# Changing a minibinder against a cyanobacterial condensation domain

The target is a condensation domain-containing protein from Cyanophyceae, possibly just one domain of it. The site combines an exposed strand, a neighboring helix and nearby loops.

Target sequence: MTQNISRADIFEEAEVFVFPASFAQQRLWFFDRLAPENPFYNVSIAVRLTGALNLTALEQTFNEIVRRHETLRTTFVMVEGQLMQAIAPSLTIPLTAIDLRNLSETERETKVEHLASLEAQKPFNLTAGSLLRVTLLQLTETENILLLNLHHK

Starting 90-residue binder: RRRRRRRREEEEFKLEVFINNDDGEKEIELPPMPYEDIKILRGTVRADIEDLFDDDDDKELHDAVFDLIYRLFVLLANGDVDELEELLRR

In silico complex, binder last:
């Protein structure tokens, strides 16, 4: 039972599905290479969650969404001069939590705007890592903001 | 003594979604409501999201964002996953 299961040494890594990139994906990849710090293709979503929030259940929700939607598990790689899309069989997106509950309301408002702007402007690496970033801002016991940033492709 | 406590049991939750891209901002608000009533709002929410993703290559991302919004709503409502799945089927 030993080595054919350990962290995708062989078969789980070999089950990455690789296909040619579509023409639209090729266009976006080339634009990204020309202007890699341009956030034009980022989609920014902020969700204000009012009510009690179970953080473990929230993390499980994101794992399920990533499991159901291949576009959230897709990266790009050049193989012999041809752009290919690589779809990982699974991907875990860490939920980064930032606790703002000890700040005054005015300080929280300023910090939320700052953090949202920073995350929206941060570029994506199309050849490595996830094309989805998730950050939770904890405002009060019953108020949270979830920042989601996705690379549009 | 029975006043404020019973109000809390009526699950006062809200989900406000703000989507921003180059073309503008969209805001979607989901107060407490039966899952059937969310289906009635479905056309408006879908149209708002589709305005942000307007070609065939974006359809999968649109579906993922739509799925996210509904799953976050169920999470806040402490709701039934089976009801969510039935609501999401057309």
């Amino acid at each position: 039972m030993t080595q054919n299961i350990s962290r995708a040494d062989i078969f789980e890594e070999a089950e990455v599905f690789v296909f040619p990139a579509s023409f639209a994906q090729q266009r976006l990849w080339f634009f990204d290479r020309l202007a890699p710090e341009n956030p034009f293709y980022n989609v920014s979503i902020a969700v204000r969650l009012t009510g009690a929030l179970n953080l473990t259940a929230l993390e499980q929700t994101f794992n399920e969404i990533v499991r159901r939607h291949e576009t959230l598990r897709t990266t790009f790689v050049m193989v012999e001069g041809q752009l290919m899309q690589a779809i990982a069989p699974s991907l875990t997106i860490p939920l980064t939590a930032i606790d703002l509950r000890n700040l005054s309301e005015t300080e929280r408002e300023t910090k939320v705007e700052h953090l949202a702007s920073l995350e929206a402007q941060k570029p994506f690496n199309l050849t490595a890592g996830s094309l989805l970033r998730v950050t939770l801002l904890q405002l009060t016991e019953t108020e949270n903001i979830l920042l989601l940033n996705l690379h549009h492709k | 003594r029975r006043r404020r406590r019973r109000r809390r049991e009526e699950e006062e939750f809200k989900l406000e979604v703000f989507i921003n891209n180059d073309d503008g901002e969209k805001e979607i608000e989901l107060p407490p409501m039966p899952y059937e009533d969310i289906k009635i709002l479905r056309g408006t929410v879908r149209a708002d999201i589709e305005d942000l993703f307007d070609d065939d290559d974006d359809k999968e991302l649109h579906d993922a964002v739509f799925d996210l919004i509904y799953r976050l709503f169920v999470l806040l409502a402490n709701g039934d996953v089976d009801e969510l799945e039935e609501l999401l089927r057309r």

The binder's first strand pairs with the target's strand from Ser44 to Thr50, and its second helix lies alongside. Changes always refer to the binder, and each round is compared with the best so far, called the working design. All structures and effects on binding are inferred by computation, not measured.

## Round 1: L15F and L75F

Is binding better or worse with L15F and L75F?

Prediction: Much worse, with no reliable bound structure. The binder's strand residue Leu15 had packed against target Val47 and Leu49, and its helical Leu75 against target Leu53, Ala57 and Leu58. Either ring may be too bulky for these surfaces.

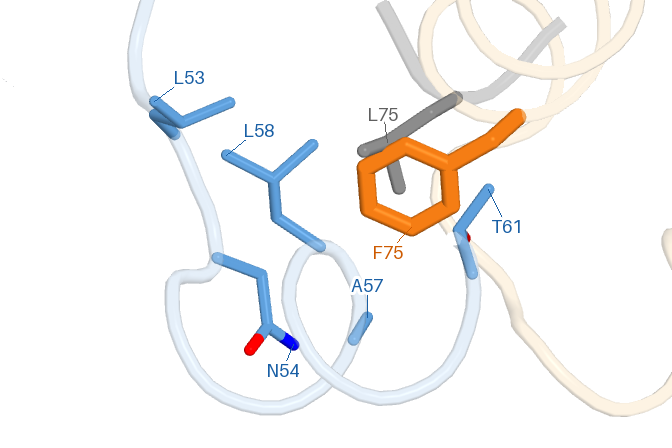
L75F near target Leu53, Ala57 and Leu58, with the old side chain gray, the new one orange and target residues blue. Dashes in these pictures mark polar contacts in a single prediction; the text follows the consensus of the predictions, so the two can differ.

## Round 2: E85R

How does E85R compare with the working design in affinity?

Prediction: It falls short. Glu85, in the binder's third helix, had no consistent contact, and arginine only grazes target Glu64. Binder Val81 gains target Ala57, while binder Phe53 loses target His152. These shifts do not clearly explain the decline.

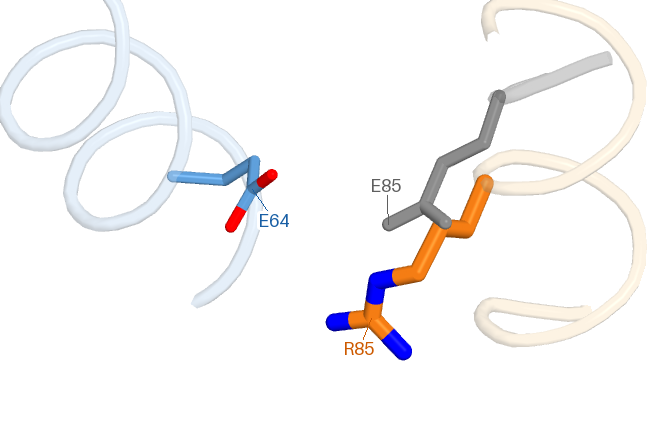
E85R near target Glu64, with the old binder overlaid on the new pose.

## Round 3: F18V and L84F

Would F18V with L84F be preferred for engaging the target?

Prediction: No; neither design binds better. Valine loses the ring's packing on target Ala46 but keeps the backbone hydrogen bond to it, suggesting that strand pairing matters more here. Binder position 84, in the third helix, makes no lasting contact either way.

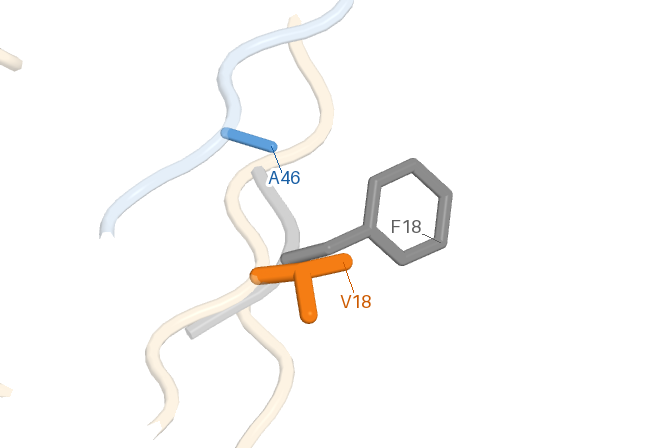
F18V beside target Ala46.

## Round 4: N78A, L84F and E85R

Do N78A, L84F and E85R strengthen or weaken binding?

Prediction: Neither. Binder Phe84 now reaches target Ala57, while loop position 78 and helical position 85 lack consistent contacts before and after. E85R therefore does not always bring a net loss.

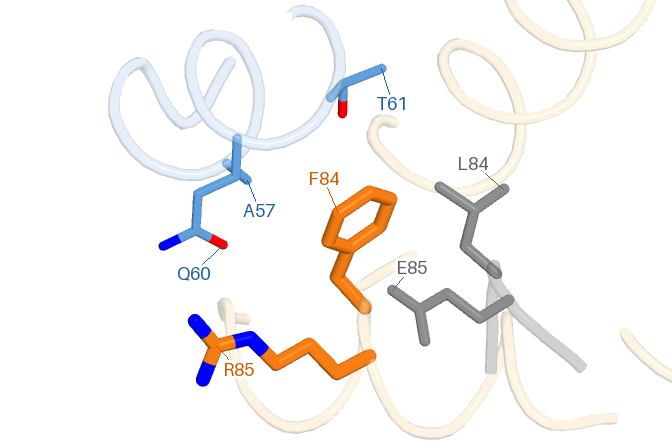
L84F and E85R near target Ala57, Gln60 and Thr61, with the old binder overlaid.

## Round 5: R8N

How does the affinity of R8N compare?

Prediction: It closely matches the working design. Neither side chain at this binder loop position holds on to the target, so the lost charge seems unimportant.

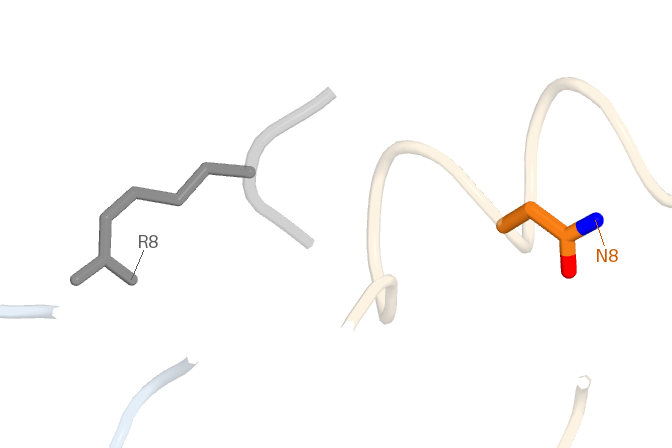
R8N with the old binder overlaid and no target residue close enough to draw.

## Round 6: E16R and L76A

Would E16R with L76A be the preferred binder?

Prediction: No, the working design binds far better, and the variant has no dependable placement. Binder Glu16 had paired backbones with target Arg48 and packed against it, so arginine could bring charge repulsion. Alanine may also be too short to replace helical Leu76 against target Leu49.

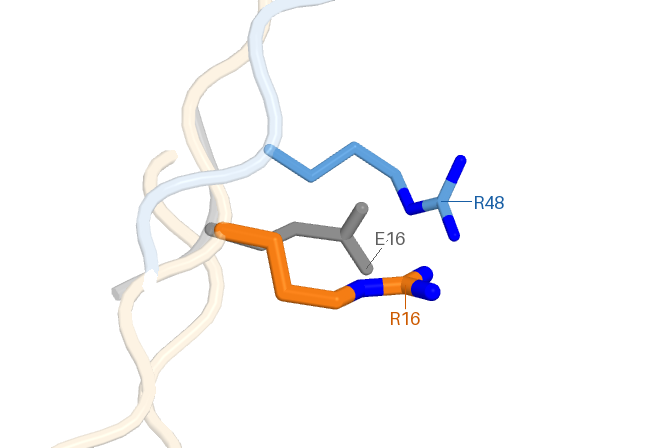
E16R beside target Arg48.

## Round 7: E16D, V17E and D67Q

Is binding better or worse with E16D, V17E and D67Q?

Prediction: Far worse, leaving the binder's position uncertain. Aspartate shortens the side chain against target Arg48, and glutamate puts charge where binder Val17 met hydrophobic target Val47. The binder's helical Asp67 had a salt bridge to target Arg68, which glutamine cannot form, and a hydrogen bond to target His69. Any of these could contribute.

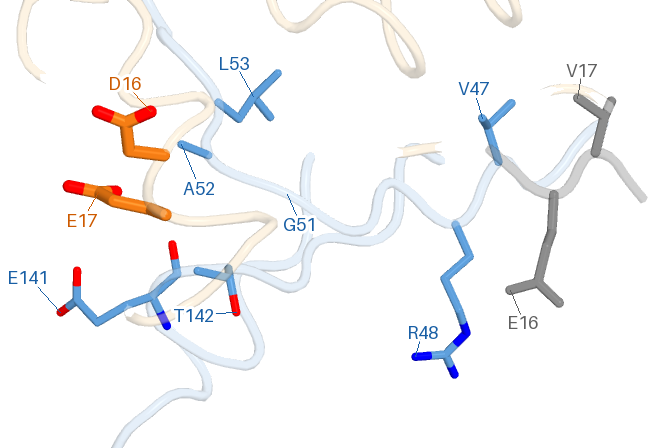
V17E and E16D near target Val47 and Arg48, overlaid on the earlier pose.

## Round 8: D57N, D58T and A64K

Where do D57N, D58T and A64K leave affinity?

Prediction: Well below the working design's, with no convincing complex. In a binder loop, Asp57 had touched target Ala24, and Asp58 had hydrogen-bonded to target His152. Helical Ala64 sat against target His69 and Leu72, where a long, charged lysine may fit poorly. The effects cannot be separated.

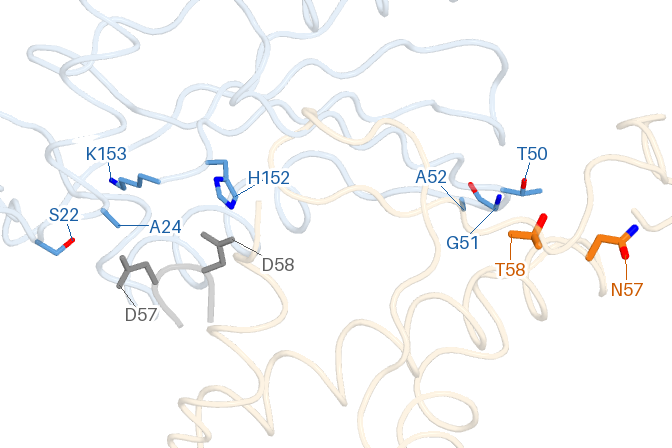
D58T and D57N near target Ala24, His152 and Lys153, overlaid on the earlier pose.

## Round 9: F18I, D58T and D63Q

Would F18I, D58T and D63Q be favored over the working design?

Prediction: No, binding is much weaker, and no trustworthy arrangement emerges. Binder Phe18 had lain against target Ala46, though valine was tolerated there, and helical Asp63 only brushed target His69. D58T, beside target His152, is shared with round 8, making it a suspect without proving it responsible.

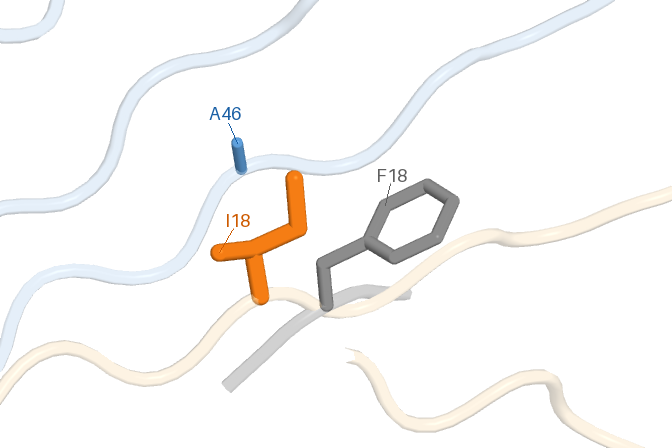
F18I beside target Ala46.

## Round 10: F53R

Does F53R help or hurt binding?

Prediction: It hurts greatly, and the binder has no reliable position. Its loop residue Phe53 had packed against target Val43 and His152. A charged, flexible arginine may suit that spot poorly or unsettle the loop itself.

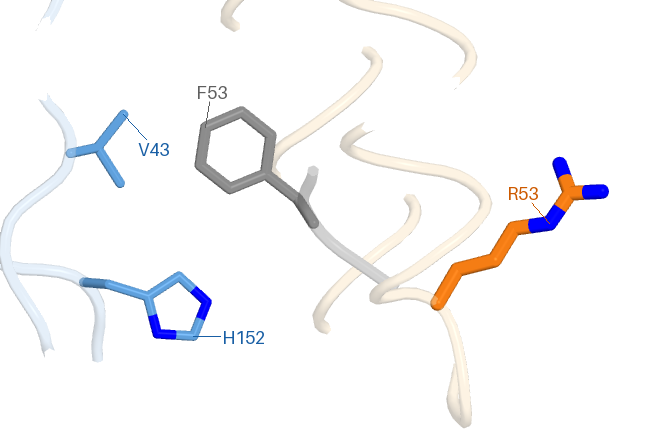
F53R near target Val43 and His152, overlaid on the earlier pose.

## Round 11: E16K and F18N

How does E16K with F18N compare in affinity?

Prediction: It falls far short, with no dependable bound structure. Lysine, like arginine earlier, brings positive charge beside target Arg48. Asparagine replaces the ring on target Ala46 and tends to favor strands less. Either could weaken the pairing.

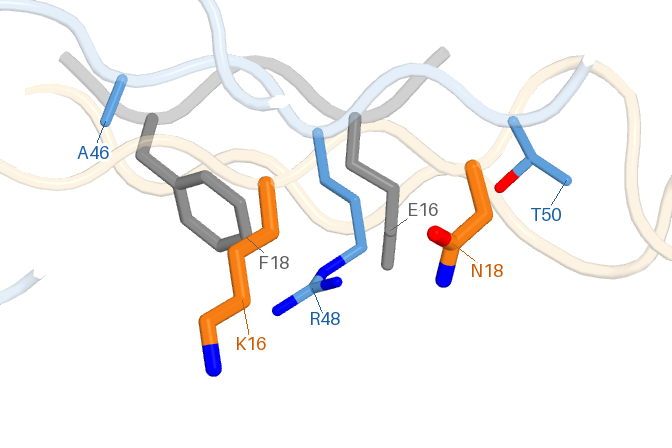
E16K and F18N near target Ala46, Arg48 and Thr50.

## Round 12: A64I and F73Y

Would A64I with F73Y be preferred for engaging the target?

Prediction: Yes, it binds better and becomes the working design. Binder Ile64 meets target His69 and Leu72 as alanine did, plausibly filling the space more fully. Position 73, on the same helix, has no regular contact before or after, but its contribution cannot be excluded. Binder Glu60 gains a hydrogen bond to target Thr71, while binder Phe53, Asp57 and Asp67 each lose some packing.

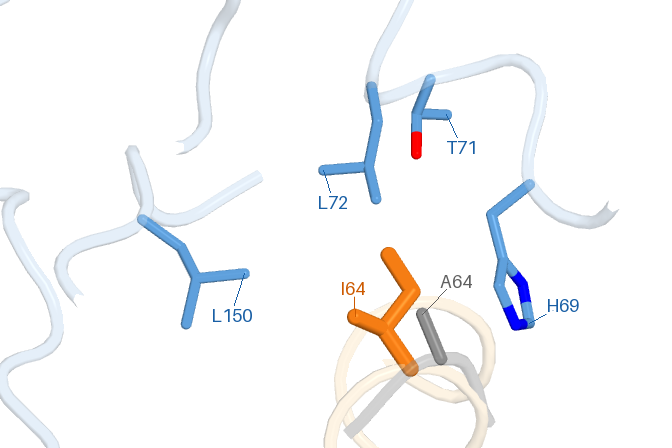
A64I near target His69, Thr71, Leu72 and Leu150.

## Round 13: E9D

Is binding better or worse with E9D?

Prediction: Neither. This binder loop position keeps its charge and still makes no lasting contact. The hydrogen bond from binder Glu60 to target Thr71 disappears without evident cost.

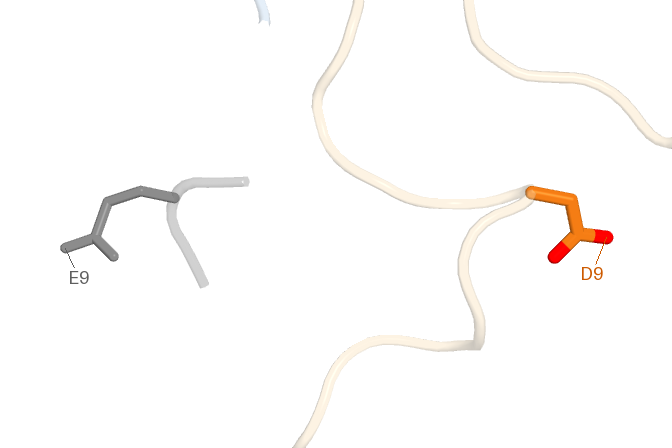
E9D with the old binder overlaid and no target residue close enough to draw.

## Round 14: F18Q and E60R

How does F18Q with E60R compare with the working design?

Prediction: Affinity is about equal. Like valine, binder Gln18 keeps the backbone bond to target Ala46 without the ring's packing. The binder's helical Arg60 still rests on target Thr71 but lacks glutamate's hydrogen bond, which again seems dispensable.

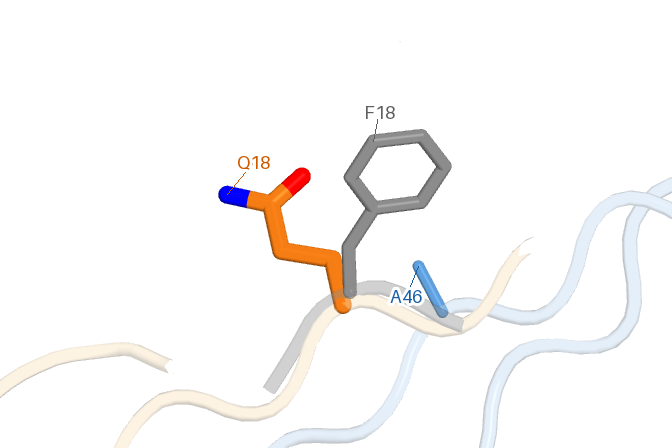
F18Q beside target Ala46.

## Round 15: I49V, L68I and L75I

Would I49V, L68I and L75I be favored for binding?

Prediction: Yes, binding improves, and all three are carried forward. Binder Ile68 keeps leucine's contacts with target Phe62, Ile65 and Leu148. Binder Ile75 retains target Ala57 but trades target Leu53 and Leu58 for Thr61. Position 49, in the binder's first helix, has no consistent contact either way. Isoleucine's branching may fit the target helix better, though no change is isolated.

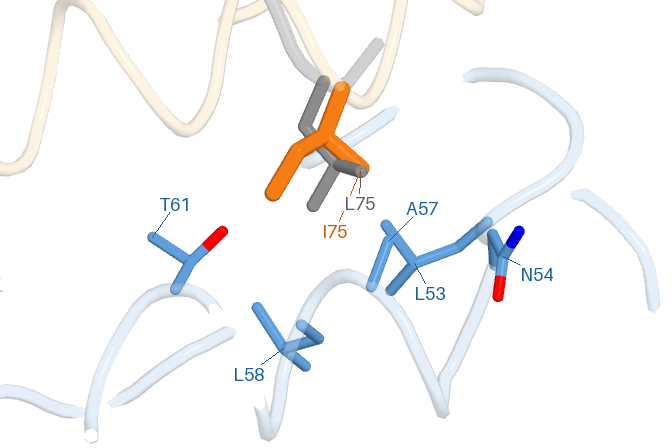
L75I near target Leu53, Ala57, Leu58 and Thr61.

## Round 16: E27S

Does E27S make binding stronger or weaker?

Prediction: Stronger, and it joins the working design. Neither residue at this position in the binder's second strand contacts the target consistently. Binder Glu85 now touches the like-charged target Glu64, and binder Phe53 leaves target Val43. The contacts do not explain the gain.

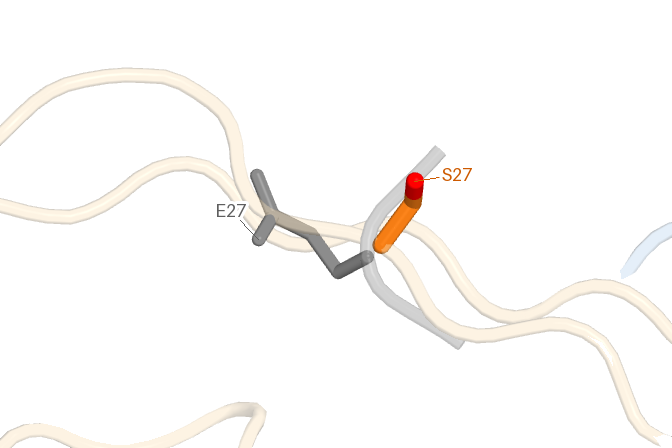
E27S, with no target residue close enough to draw.

## Round 17: D58P

How does D58P compare in affinity?

Prediction: It is a close match and is not kept. Proline gives up the binder loop's hydrogen bond to target His152 but packs against target His152 and Lys153. The new packing may compensate, so losing that bond need not explain the D58T variants.

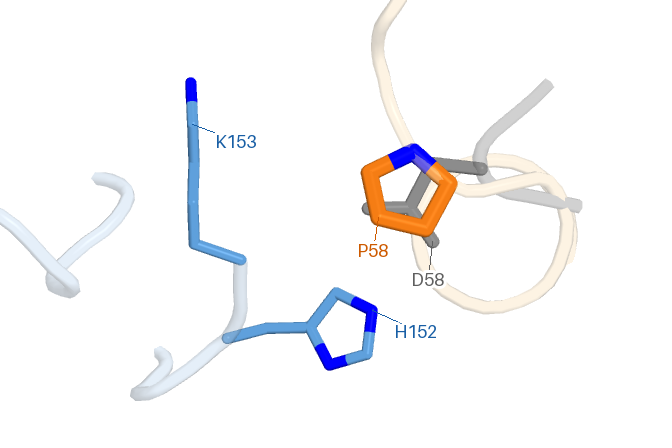
D58P beside target His152 and Lys153.

## Round 18: I64T and I68E

Would I64T with I68E be preferred over the working design?

Prediction: No, it binds far worse and has no convincing placement. Threonine offers less hydrophobic surface to target His69 and Leu72. Glutamate would bury a charge among target Phe62, Ile65 and Leu148, probably the greater penalty.

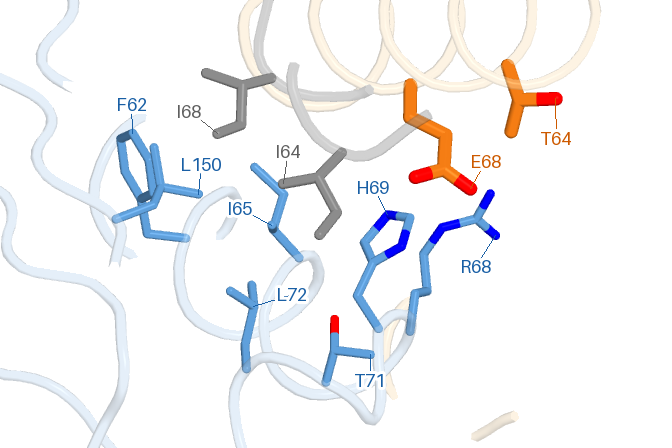
I68E and I64T near target Phe62, Ile65, His69 and Leu72, overlaid on the earlier pose.

## What this target wants from a binder

The best design comes from round 16 and carries E27S, I49V, A64I, L68I, F73Y and L75I. It is predicted to bind far better than the start, with a confidently modelled interface.

Final sequence: RRRRRRRREEEEFKLEVFINNDDGEKSIELPPMPYEDIKILRGTVRADVEDLFDDDDDKELHDIVFDIIYRLYVILANGDVDELEELLRR

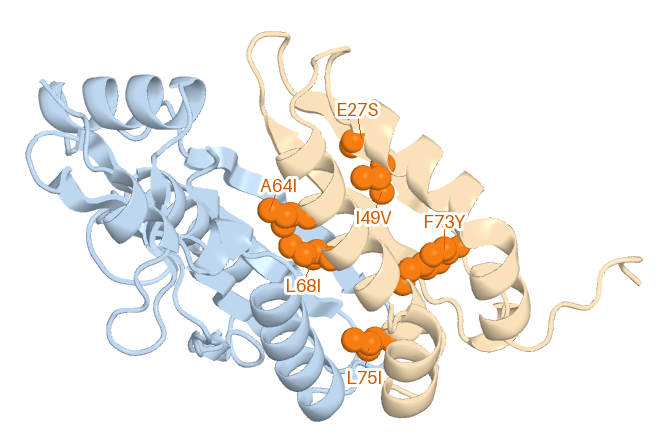
The final complex, with the target pale blue, the binder pale orange and changed side chains as orange spheres.

The predictions favor a binder strand whose positions 14, 16 and 18 pair backbones with target Thr50, Arg48 and Ala46. Between and beside them, aliphatic residues at 15, 17 and 19 cover target Leu49, Val47 and Ile45. Binder position 18 tolerates valine or glutamine, while glutamate at 16 appears to suit target Arg48.

On the binder's second helix, they favor isoleucine at 64, 68 and 75 against the target's helical surface, supported by Leu61, Val65, Leu72 and Leu76. Binder Asp67 supplies a salt bridge to target Arg68, and aspartate or proline at 58 can meet target His152.

They disfavor arginine at binder position 53. Combined changes also suggest avoiding charge at 17, 64 and 68, positive charge at 16, rings at 15 and 75, threonine at 58 and alanine at 76, although none of these was tested alone.